# Fitting a minibinder to nicotinamidase

The binder covers a surface of a Mycobacteriales nicotinamidase built almost entirely from loops, where prolines, leucines and aromatic rings lie among acidic side chains and exposed backbone. The binder itself is a helical protein of 70 residues. All structures here, and all verdicts on whether a change helps or hurts binding, are computed rather than measured.

Target sequence: MKTALVIVDVQNDFCPGGALATARGDEVASKIAELISTADSRTHEYDCVVATQDWHIDPGAHFSETPDYVDTWPPHCLADAYGAQIRGPVKTELIDQFFKKGHHSAAYSGFEGINDNGELLADWLRSQEVTHLDICGIATDHCVRATVLDARKEGFKVNVLRAMCSPVDDKRGADALQEMIDAGAELV

Starting binder: GMSVPEFIRKLTPEQRKAYSRLHYRTAMEMYAQGASGEEYRAAMRRLNDAFAEEVADNPEAREYLLSQFR

Backbone model:
């Protein structure tokens, strides 16, 4: 049995001061940083640690001058820009693989992400013989939701680290957590 | 803290349009210039400080704008 930590979109633009700030983004980043930097915790719990990142070059109508904050958004996580960078204090040297998504699309799910070798997240996780995922990150009601649901469809056993998730909207976040449970994920 | 959508919902429709368009333009200009993180944060702070005057009669919106980048 091998377990991966999947850190979903913990990026500057989803934290306070960013284009799509969530209220608890910095709290989430701090908790994740502590989790992965503690040698005993990381070594005992995870065979690998991976991150997904929104990485937009030209995502079309996903960006809008008049966003509705449901389907359309302000510019965020632009490729190679500050907003797309992993949020401190999470240390990128402690992350084994990065999966970038949304170059030309909305791409909410981390399972749409590809690494530098062009491998999809599911394919890479299977190549590492991973069967269990702990999933955390931003946002509970969007990218985390989509990633957890896709992880279940892909056959992974999933724990959602709910204290390490930040929603855009609290009510949608609560609904998303219930959807994850209904899909067979466990909230821990 | 307050999320961006929560802040946006406190604005009038006219204020929402004005802010969103200014934000879009500023973000894309800073991106085209290859702005550093500090340059980006400074530009967004200037935008928010200026817009705080436009919403002076809305204390929650004003406080949100002024608290960013401090």
């Amino acid at each position: 049995m091998k377990t991966a930590l999947v850190i979903v979109d913990v990026q500057n633009d989803f934290c306070p001061g960013g284009a799509l700030a969530t209220a608890r983004g910095d709290e989430v980043a701090s908790k994740i940083a502590e989790l992965i930097s503690t040698a005993d915790s990381r070594t005992h719990e995870y065979d690998c640690v991976v991150a997904t990142q929104d990485w937009h070059i030209d995502p079309g109508a996903h960006f809008s001058e008049t966003p509705d904050y449901v389907d359309t958004w302000p510019p965020h996580c632009l490729a190679d820009a500050y907003g797309a960078q992993i949020r401190g204090p999470v240390k990128t040297e402690l992350i084994d693989q990065f999966f970038k998504k949304g170059h030309h699309s909305a791409a909410y799910s981390g399972f749409e992400g590809i690494n530098d070798n062009g491998e999809l997240l599911a394919d890479w996780l299977r190549s590492q013989e991973v069967t269990h995922l702990d999933i955390c990150g931003i946002a509970t009601d969007h990218c985390v939701r989509a990633t957890v649901l896709d992880a279940r469809k892909e056959g992974f056993k999933v724990n959602v680290l709910r204290a390490m998730c930040s929603p855009v909207d609290d009510k949608r976040g609560a609904d998303a957590l219930q959807e994850m449970i209904d899909a067979g994920a466990e909230l821990v | 803290g307050m999320s961006v959508p929560e802040f946006i919902r406190k604005l009038t429709p006219e204020q929402r349009k004005a802010y969103s368009r200014l934000h879009y333009r500023t973000a894309m200009e800073m991106y085209a210039q290859g702005a550093s993180g500090e340059e980006y944060r400074a530009a967004m702070r200037r935008l928010n400080d200026a817009f705080a005057e436009e919403v002076a009669d809305n204390p929650e919106a004003r406080e949100y704008l002024l608290s960013q980048f401090r």

Each variant is compared with the parent sequence, meaning the best design so far. Residues belong to the binder unless identified as the target's.

## 1. V4E and A27E

Problem: Val4, in helix 1, lies against target Leu20, Ala21 and Tyr69, with a backbone hydrogen bond to that alanine. Ala27, in helix 2, meets target Pro75. What happens when both become glutamate?

Solution: The variant ranks worse and cannot be placed reliably on the target. Charges probably suit these largely nonpolar contacts poorly, though either substitution could be responsible.

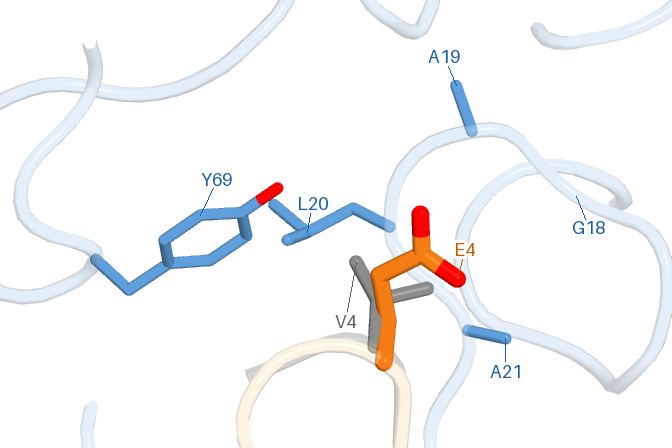
V4E near target Leu20, Ala21 and Tyr69, with the old side chain gray, the new one orange and target residues blue. Throughout, dashed lines are the polar contacts of just the one model drawn; the text follows the consensus of the predictions, so the two can differ.

## 2. V4Y and G37D

Problem: Val4 sits against target Leu20 and Tyr69, while Gly37, in helix 3, grazes target Tyr82. How do tyrosine and aspartate fare?

Solution: The pair is predicted to diminish binding, and the binder's position becomes uncertain. Tyrosine may be too large for valine's space.

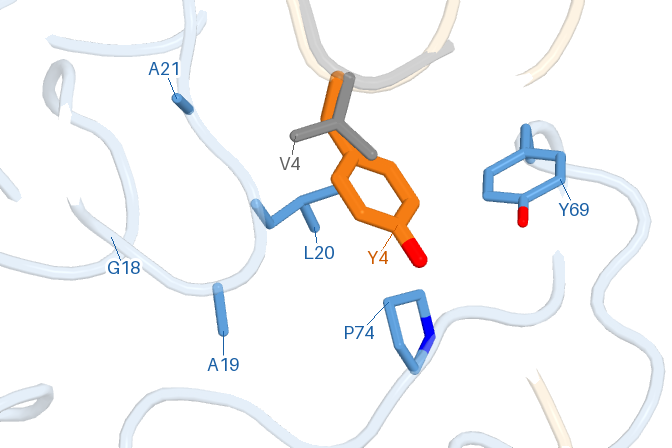
V4Y near target Leu20, Ala21, Tyr69 and Pro74.

## 3. G37D and F69Y

Problem: Gly37 hardly reaches target Tyr82, and Phe69, in the binder's tail, rests on target Gly17. What follows from pairing G37D with F69Y?

Solution: This variant ranks better and becomes the parent sequence. Asp37 lies against target Tyr82, hydrogen-bonding to its backbone and to target Gln85, while binder Tyr69 only skims the surface. The new bonds plausibly explain the gain, but neither substitution is tested alone.

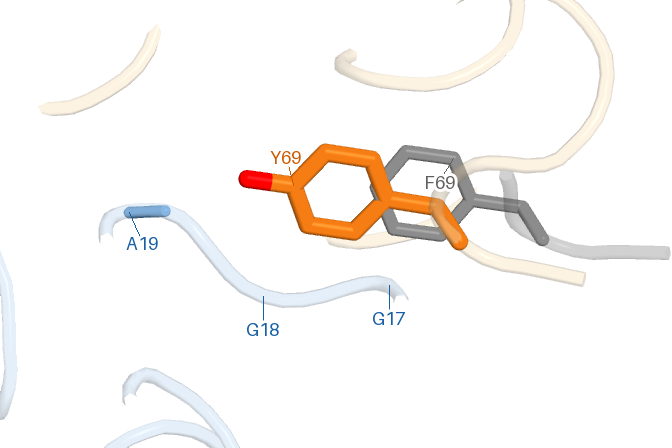
F69Y near target Gly17, Gly18 and Ala19, with the old binder laid onto the new pose.

## 4. Y31K and R41D

Problem: Tyr31, in helix 2, contacts target Leu78 and hydrogen-bonds to the backbone of target Ala79. Arg41, in helix 3, leans on target Tyr82. What do lysine and aspartate do here?

Solution: They are predicted to be strongly deleterious, and no dependable complex emerges. Lysine may sit poorly beside leucine, and aspartate lacks arginine's reach.

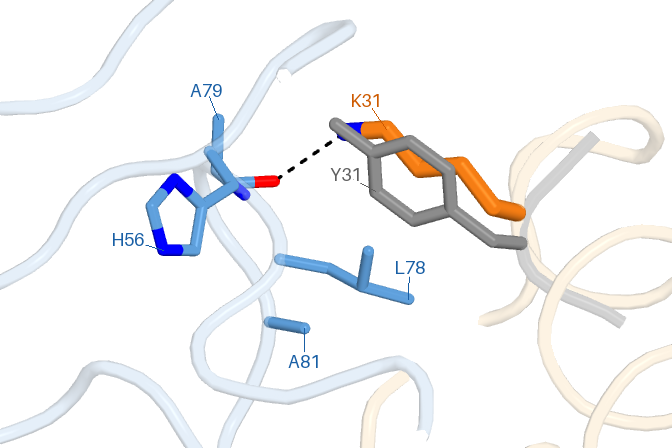
Y31K near target His56, Leu78, Ala79 and Ala81.

## 5. I8L and R21K

Problem: Ile8, in helix 1, meets target Tyr69, and Arg21, in helix 2, brushes target Glu65 and Thr66. How do two conservative substitutions rank?

Solution: They give a poorer predicted binder whose placement is unresolved. Since hydrophobicity and charge are preserved, side-chain shape may matter at one or both positions.

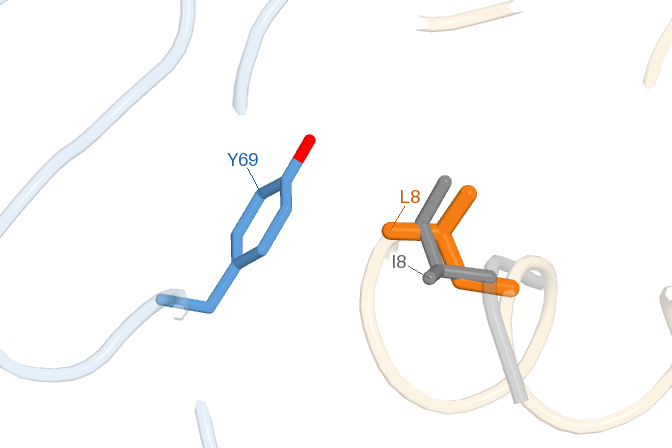
I8L beside target Tyr69.

## 6. S20V and H23V

Problem: In helix 2, Ser20 lightly touches target Glu65, Pro67 and Tyr69, and His23 grazes target Ala19, Pro74 and Pro75. What if both become valine?

Solution: The variant ranks far worse, with no trustworthy binding geometry. Valine branches close to the backbone, so it may weaken the helix or crowd the target's loops.

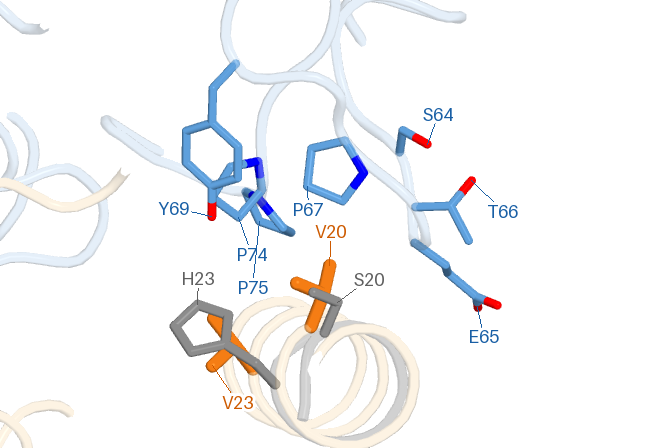
S20V and H23V near target Glu65, Pro67, Tyr69, Pro74 and Pro75.

## 7. V4Q and Y31E

Problem: Val4 contacts target Leu20, Ala21 and Tyr69, while Tyr31 contacts target Leu78 and Ala79. How do more polar replacements perform?

Solution: They are predicted to diminish binding sharply, leaving the interface undefined. Lost nonpolar contact at position 4 could contribute, as could the new charge at 31.

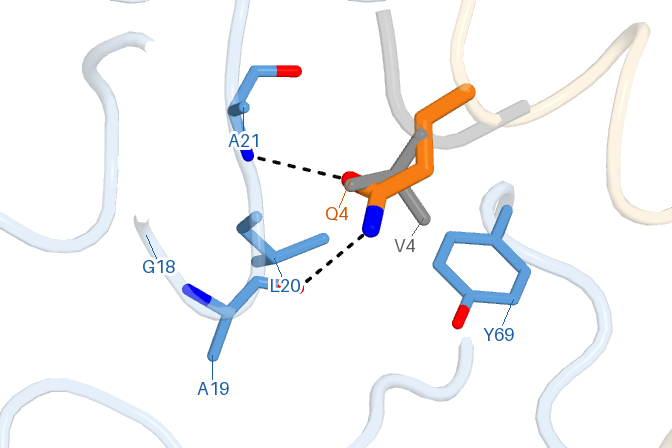
V4Q near target Leu20, Ala21 and Tyr69.

## 8. S3F and Y31L

Problem: Ser3, just before helix 1, skims target Ala21, Thr22, Ala23 and Val168. Tyr31 spans target Leu78 and Ala79. What comes of making both nonpolar?

Solution: The result is a much poorer predicted binder, without a reliable docking position. Phenylalanine may crowd the target, and leucine's side chain cannot hydrogen-bond to its backbone.

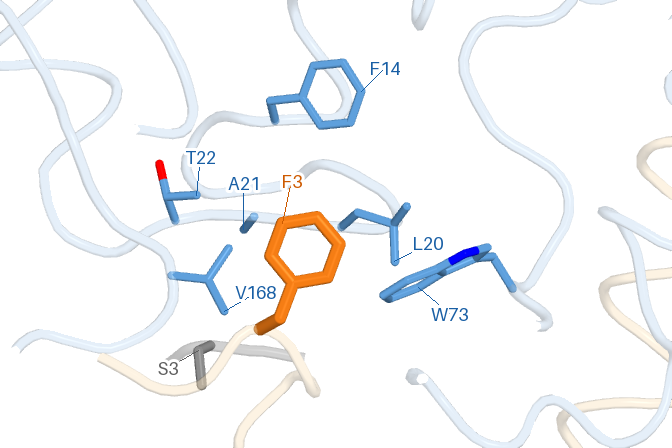
S3F near target Phe14, Leu20, Thr22, Trp73 and Val168, with the old binder laid onto the new pose.

## 9. V4Y

Problem: Val4 still rests against target Leu20, Ala21 and Tyr69. What does tyrosine do as the sole substitution?

Solution: It is predicted to be strongly deleterious, and the complex cannot be modelled with confidence. This isolates position 4, where a bulky ring probably does not fit.

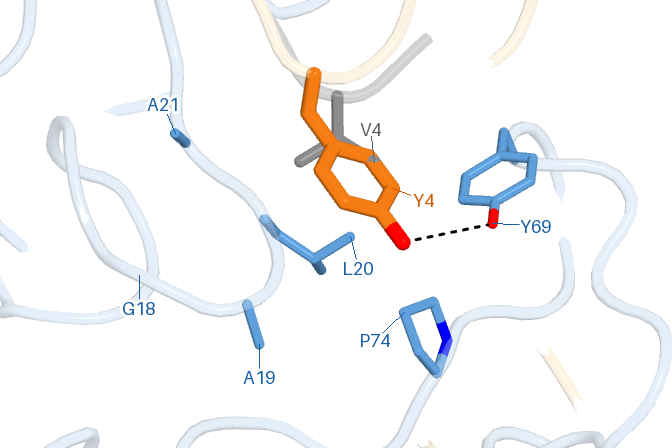
V4Y beside target Leu20, Ala21, Tyr69 and Pro74.

## 10. R21G and D37Y

Problem: Arg21 brushes target Glu65 and Thr66, and Asp37 hydrogen-bonds to target Tyr82 and Gln85. How do glycine and tyrosine compare?

Solution: The pair is predicted to be neutral, and the parent sequence stays. Gly21 grazes target Glu65, and Tyr37 contacts target Tyr82 without the hydrogen bonds. Arg41 loses target Tyr82, and Gln68 loses target Gly17. Aromatic packing may compensate, but the contacts do not clearly explain the tie.

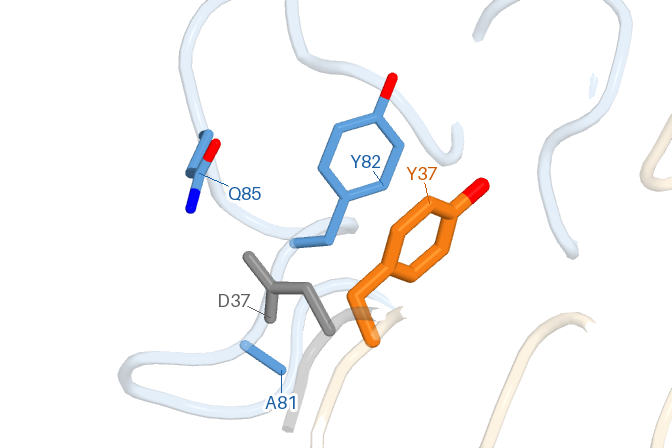
D37Y near target Ala81, Tyr82 and Gln85.

## 11. Y24R

Problem: Tyr24, in helix 2, lies across target Phe63, Ser64, Glu65 and Pro75. What does arginine do beside that glutamate?

Solution: This single substitution ranks far worse, and no clear binding arrangement remains. The site seems to value a broad, flat ring over a complementary charge.

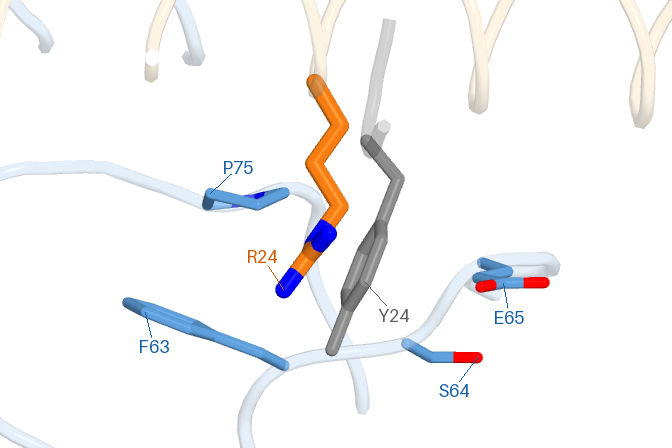
Y24R near target Phe63, Ser64, Glu65 and Pro75.

## 12. M28V

Problem: Met28, in helix 2, reaches target Phe63, Pro75 and Leu78. How does valine serve this nonpolar patch?

Solution: It is predicted to diminish binding, and its contacts cannot be assigned reliably. The shorter, branched side chain probably cannot span the patch as methionine does.

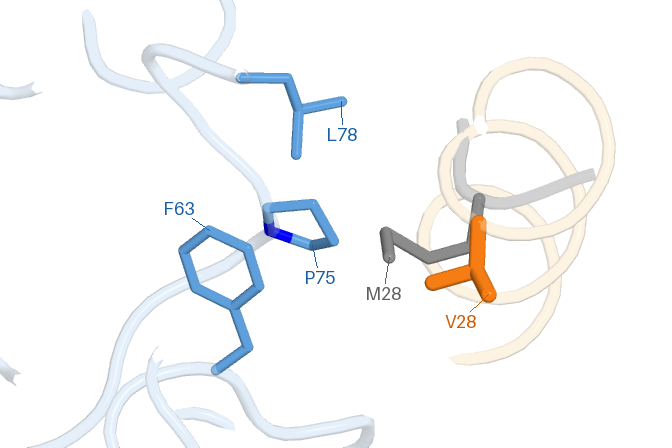
M28V near target Phe63, Pro75 and Leu78.

## 13. R21H and Y24L

Problem: Arg21 lightly meets target Glu65 and Thr66, while Tyr24 covers target Phe63 through Glu65 and Pro75. What happens with histidine and leucine?

Solution: A much poorer predicted binder results, with an uncertain orientation. Together with Y24R, this suggests that the ring matters, although R21H may share the blame.

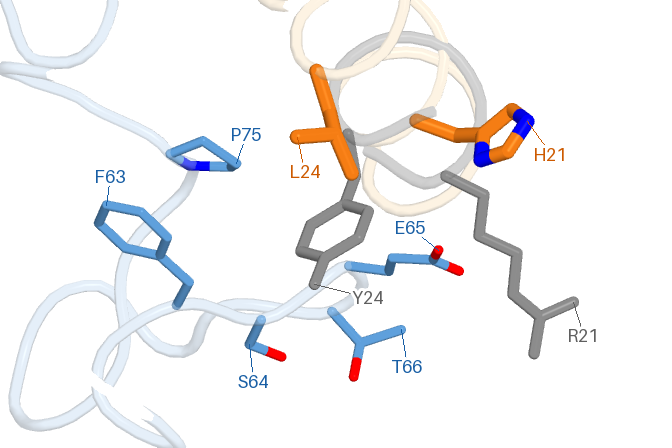
Y24L and R21H near target Phe63, Glu65, Thr66 and Pro75.

## 14. S3L and A27F

Problem: Ser3 makes glancing contacts around target Thr22, and Ala27 sits against target Pro75. What is the effect of enlarging both?

Solution: The variant ranks far worse and yields no convincing complex. Added bulk at either position may hold the binder away from the target.

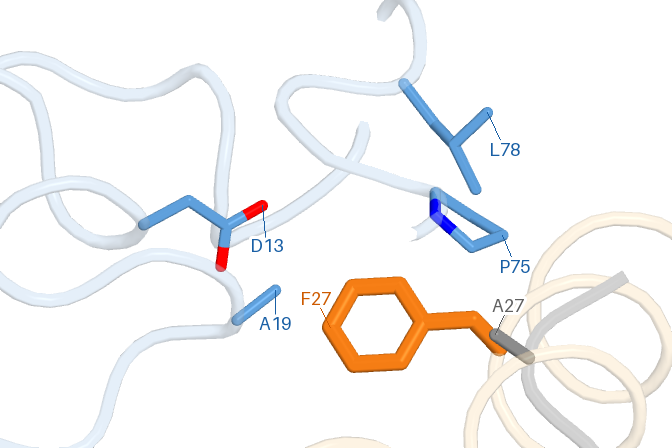
A27F near target Asp13, Ala19, Pro75 and Leu78.

## 15. S20A and S67R

Problem: Ser20 grazes target Glu65, Pro67 and Tyr69, while Ser67, in helix 4, has no persistent partner. How do alanine and arginine fare?

Solution: They are predicted to boost binding greatly, and both enter the parent sequence. Ala20 settles on target Pro67, while Arg67 lies against target Pro16 and forms a salt bridge with target Asp26. Elsewhere, Gly1 gains a backbone hydrogen bond with target Ala23 and Tyr40 replaces Met28 on target Leu78, but hydrogen bonds to target Gln85 and Gly17 disappear. A small, helix-favoring residue and a longer reach may both help.

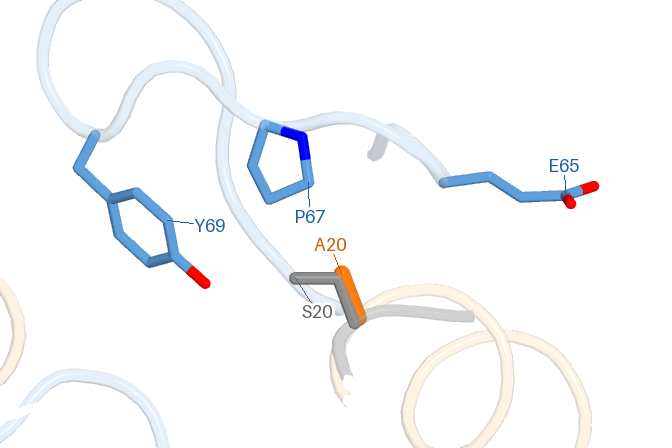
S20A near target Glu65, Pro67 and Tyr69.

## 16. R16Q

Problem: Arg16, in helix 2, makes no lasting contact with the target. What does glutamine change?

Solution: The substitution is predicted to be beneficial and is carried forward. Gln16 also lacks a regular target partner, so contacts do not explain the gain.

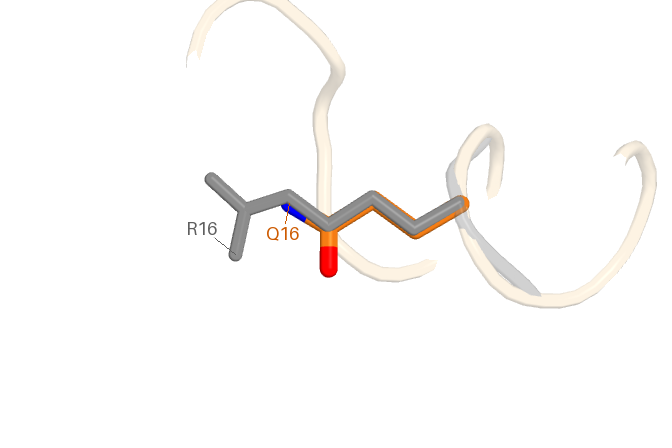
R16Q, with no target residue close enough to be drawn.

## 17. P5I and Y31Q

Problem: Pro5, in helix 1, touches target Val168, and Tyr31 engages target Leu78 and the backbone of Ala79. How do isoleucine and glutamine rank?

Solution: This better predicted binder becomes the parent sequence. Ile5 reaches target Tyr69 as well as Val168. Gln31 retains target Leu78 and hydrogen-bonds to the backbone of target Ile57. Arg9 gains a salt bridge with target Asp169, and His23 settles against target Pro74. Broader nonpolar contact and a replacement hydrogen bond may share the credit.

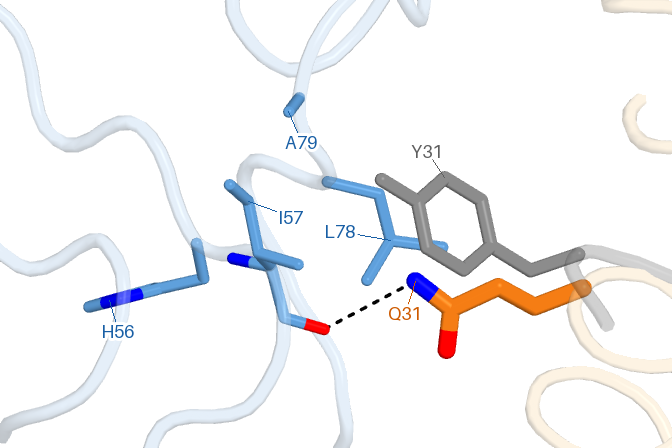
Y31Q near target His56, Ile57, Leu78 and Ala79.

## 18. I5E and Y24R

Problem: Ile5 contacts target Tyr69 and Val168, while Tyr24 covers target Phe63 through Glu65 and Pro75. What happens when both become charged?

Solution: The variant ranks far worse. Glu5 forms a salt bridge with target Arg172 but lies close to the like charge of target Asp169. Arg24 keeps target Pro75 and takes over Arg21's salt bridge with target Glu65, but loses target Phe63 and Ser64. Despite some gains elsewhere, Met28 also leaves target Phe63, and Gln31 loses its bond to target Ile57. The new salt bridges apparently cannot repay the lost packing and added repulsion.

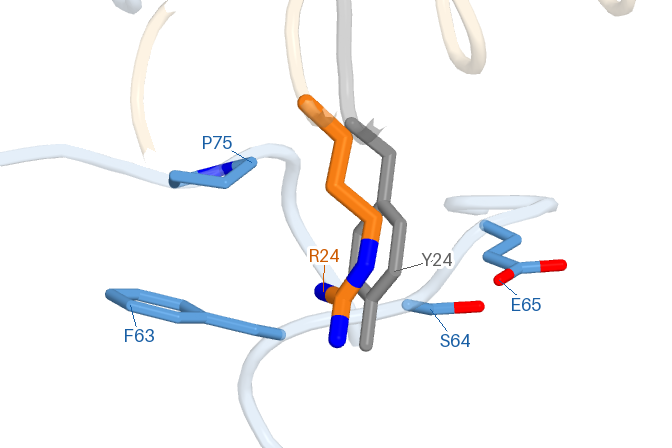
Y24R beside target Phe63, Ser64, Glu65 and Pro75.

## The resulting design

Variant 17 is the best overall, carrying P5I, R16Q, S20A, Y31Q, G37D, S67R and F69Y. It ranks far better than the start, and its interface is predicted with confidence.

Final binder: GMSVIEFIRKLTPEQQKAYARLHYRTAMEMQAQGASDEEYRAAMRRLNDAFAEEVADNPEAREYLLRQYR

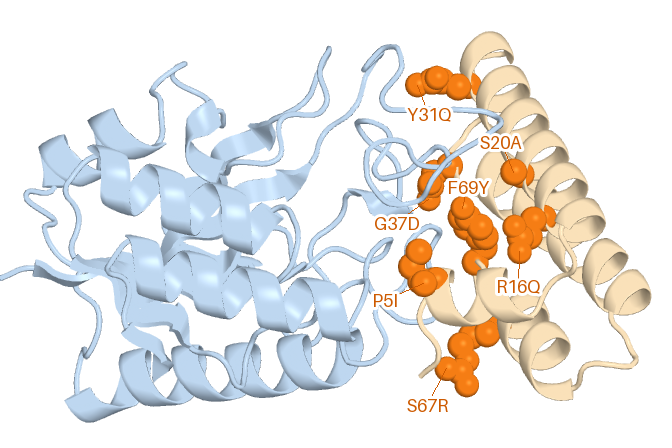
The whole final complex, with the target pale blue, the binder pale orange and side chains that differ from the start as orange spheres.

## What this target wants from a binder

The predictions favor closely fitted, largely nonpolar contacts from the first two helices. In helix 1, that means compact Val4 against target Leu20 and Tyr69, with isoleucines at 5 and 8 sharing that target ring. In helix 2, it means aromatic Tyr24 and long, flexible Met28 over target Phe63 and Pro75. Single substitutions support the choices at 4, 24 and 28.

Paired substitutions give less certain support to alanines at 20 and 27 facing target prolines, an uncharged hydrogen-bond donor at 31, and arginine at 67 beside target Pro16. Position 37, against target Tyr82, appears to accept aspartate or tyrosine.

The predictions argue against a bulky ring at 4, removing the ring at 24 and shortening 28. More tentatively, they disfavor bulk at 3 or 27, valines at 20 and 23, and polar or charged replacements at 4 and 5, even where a salt bridge can form.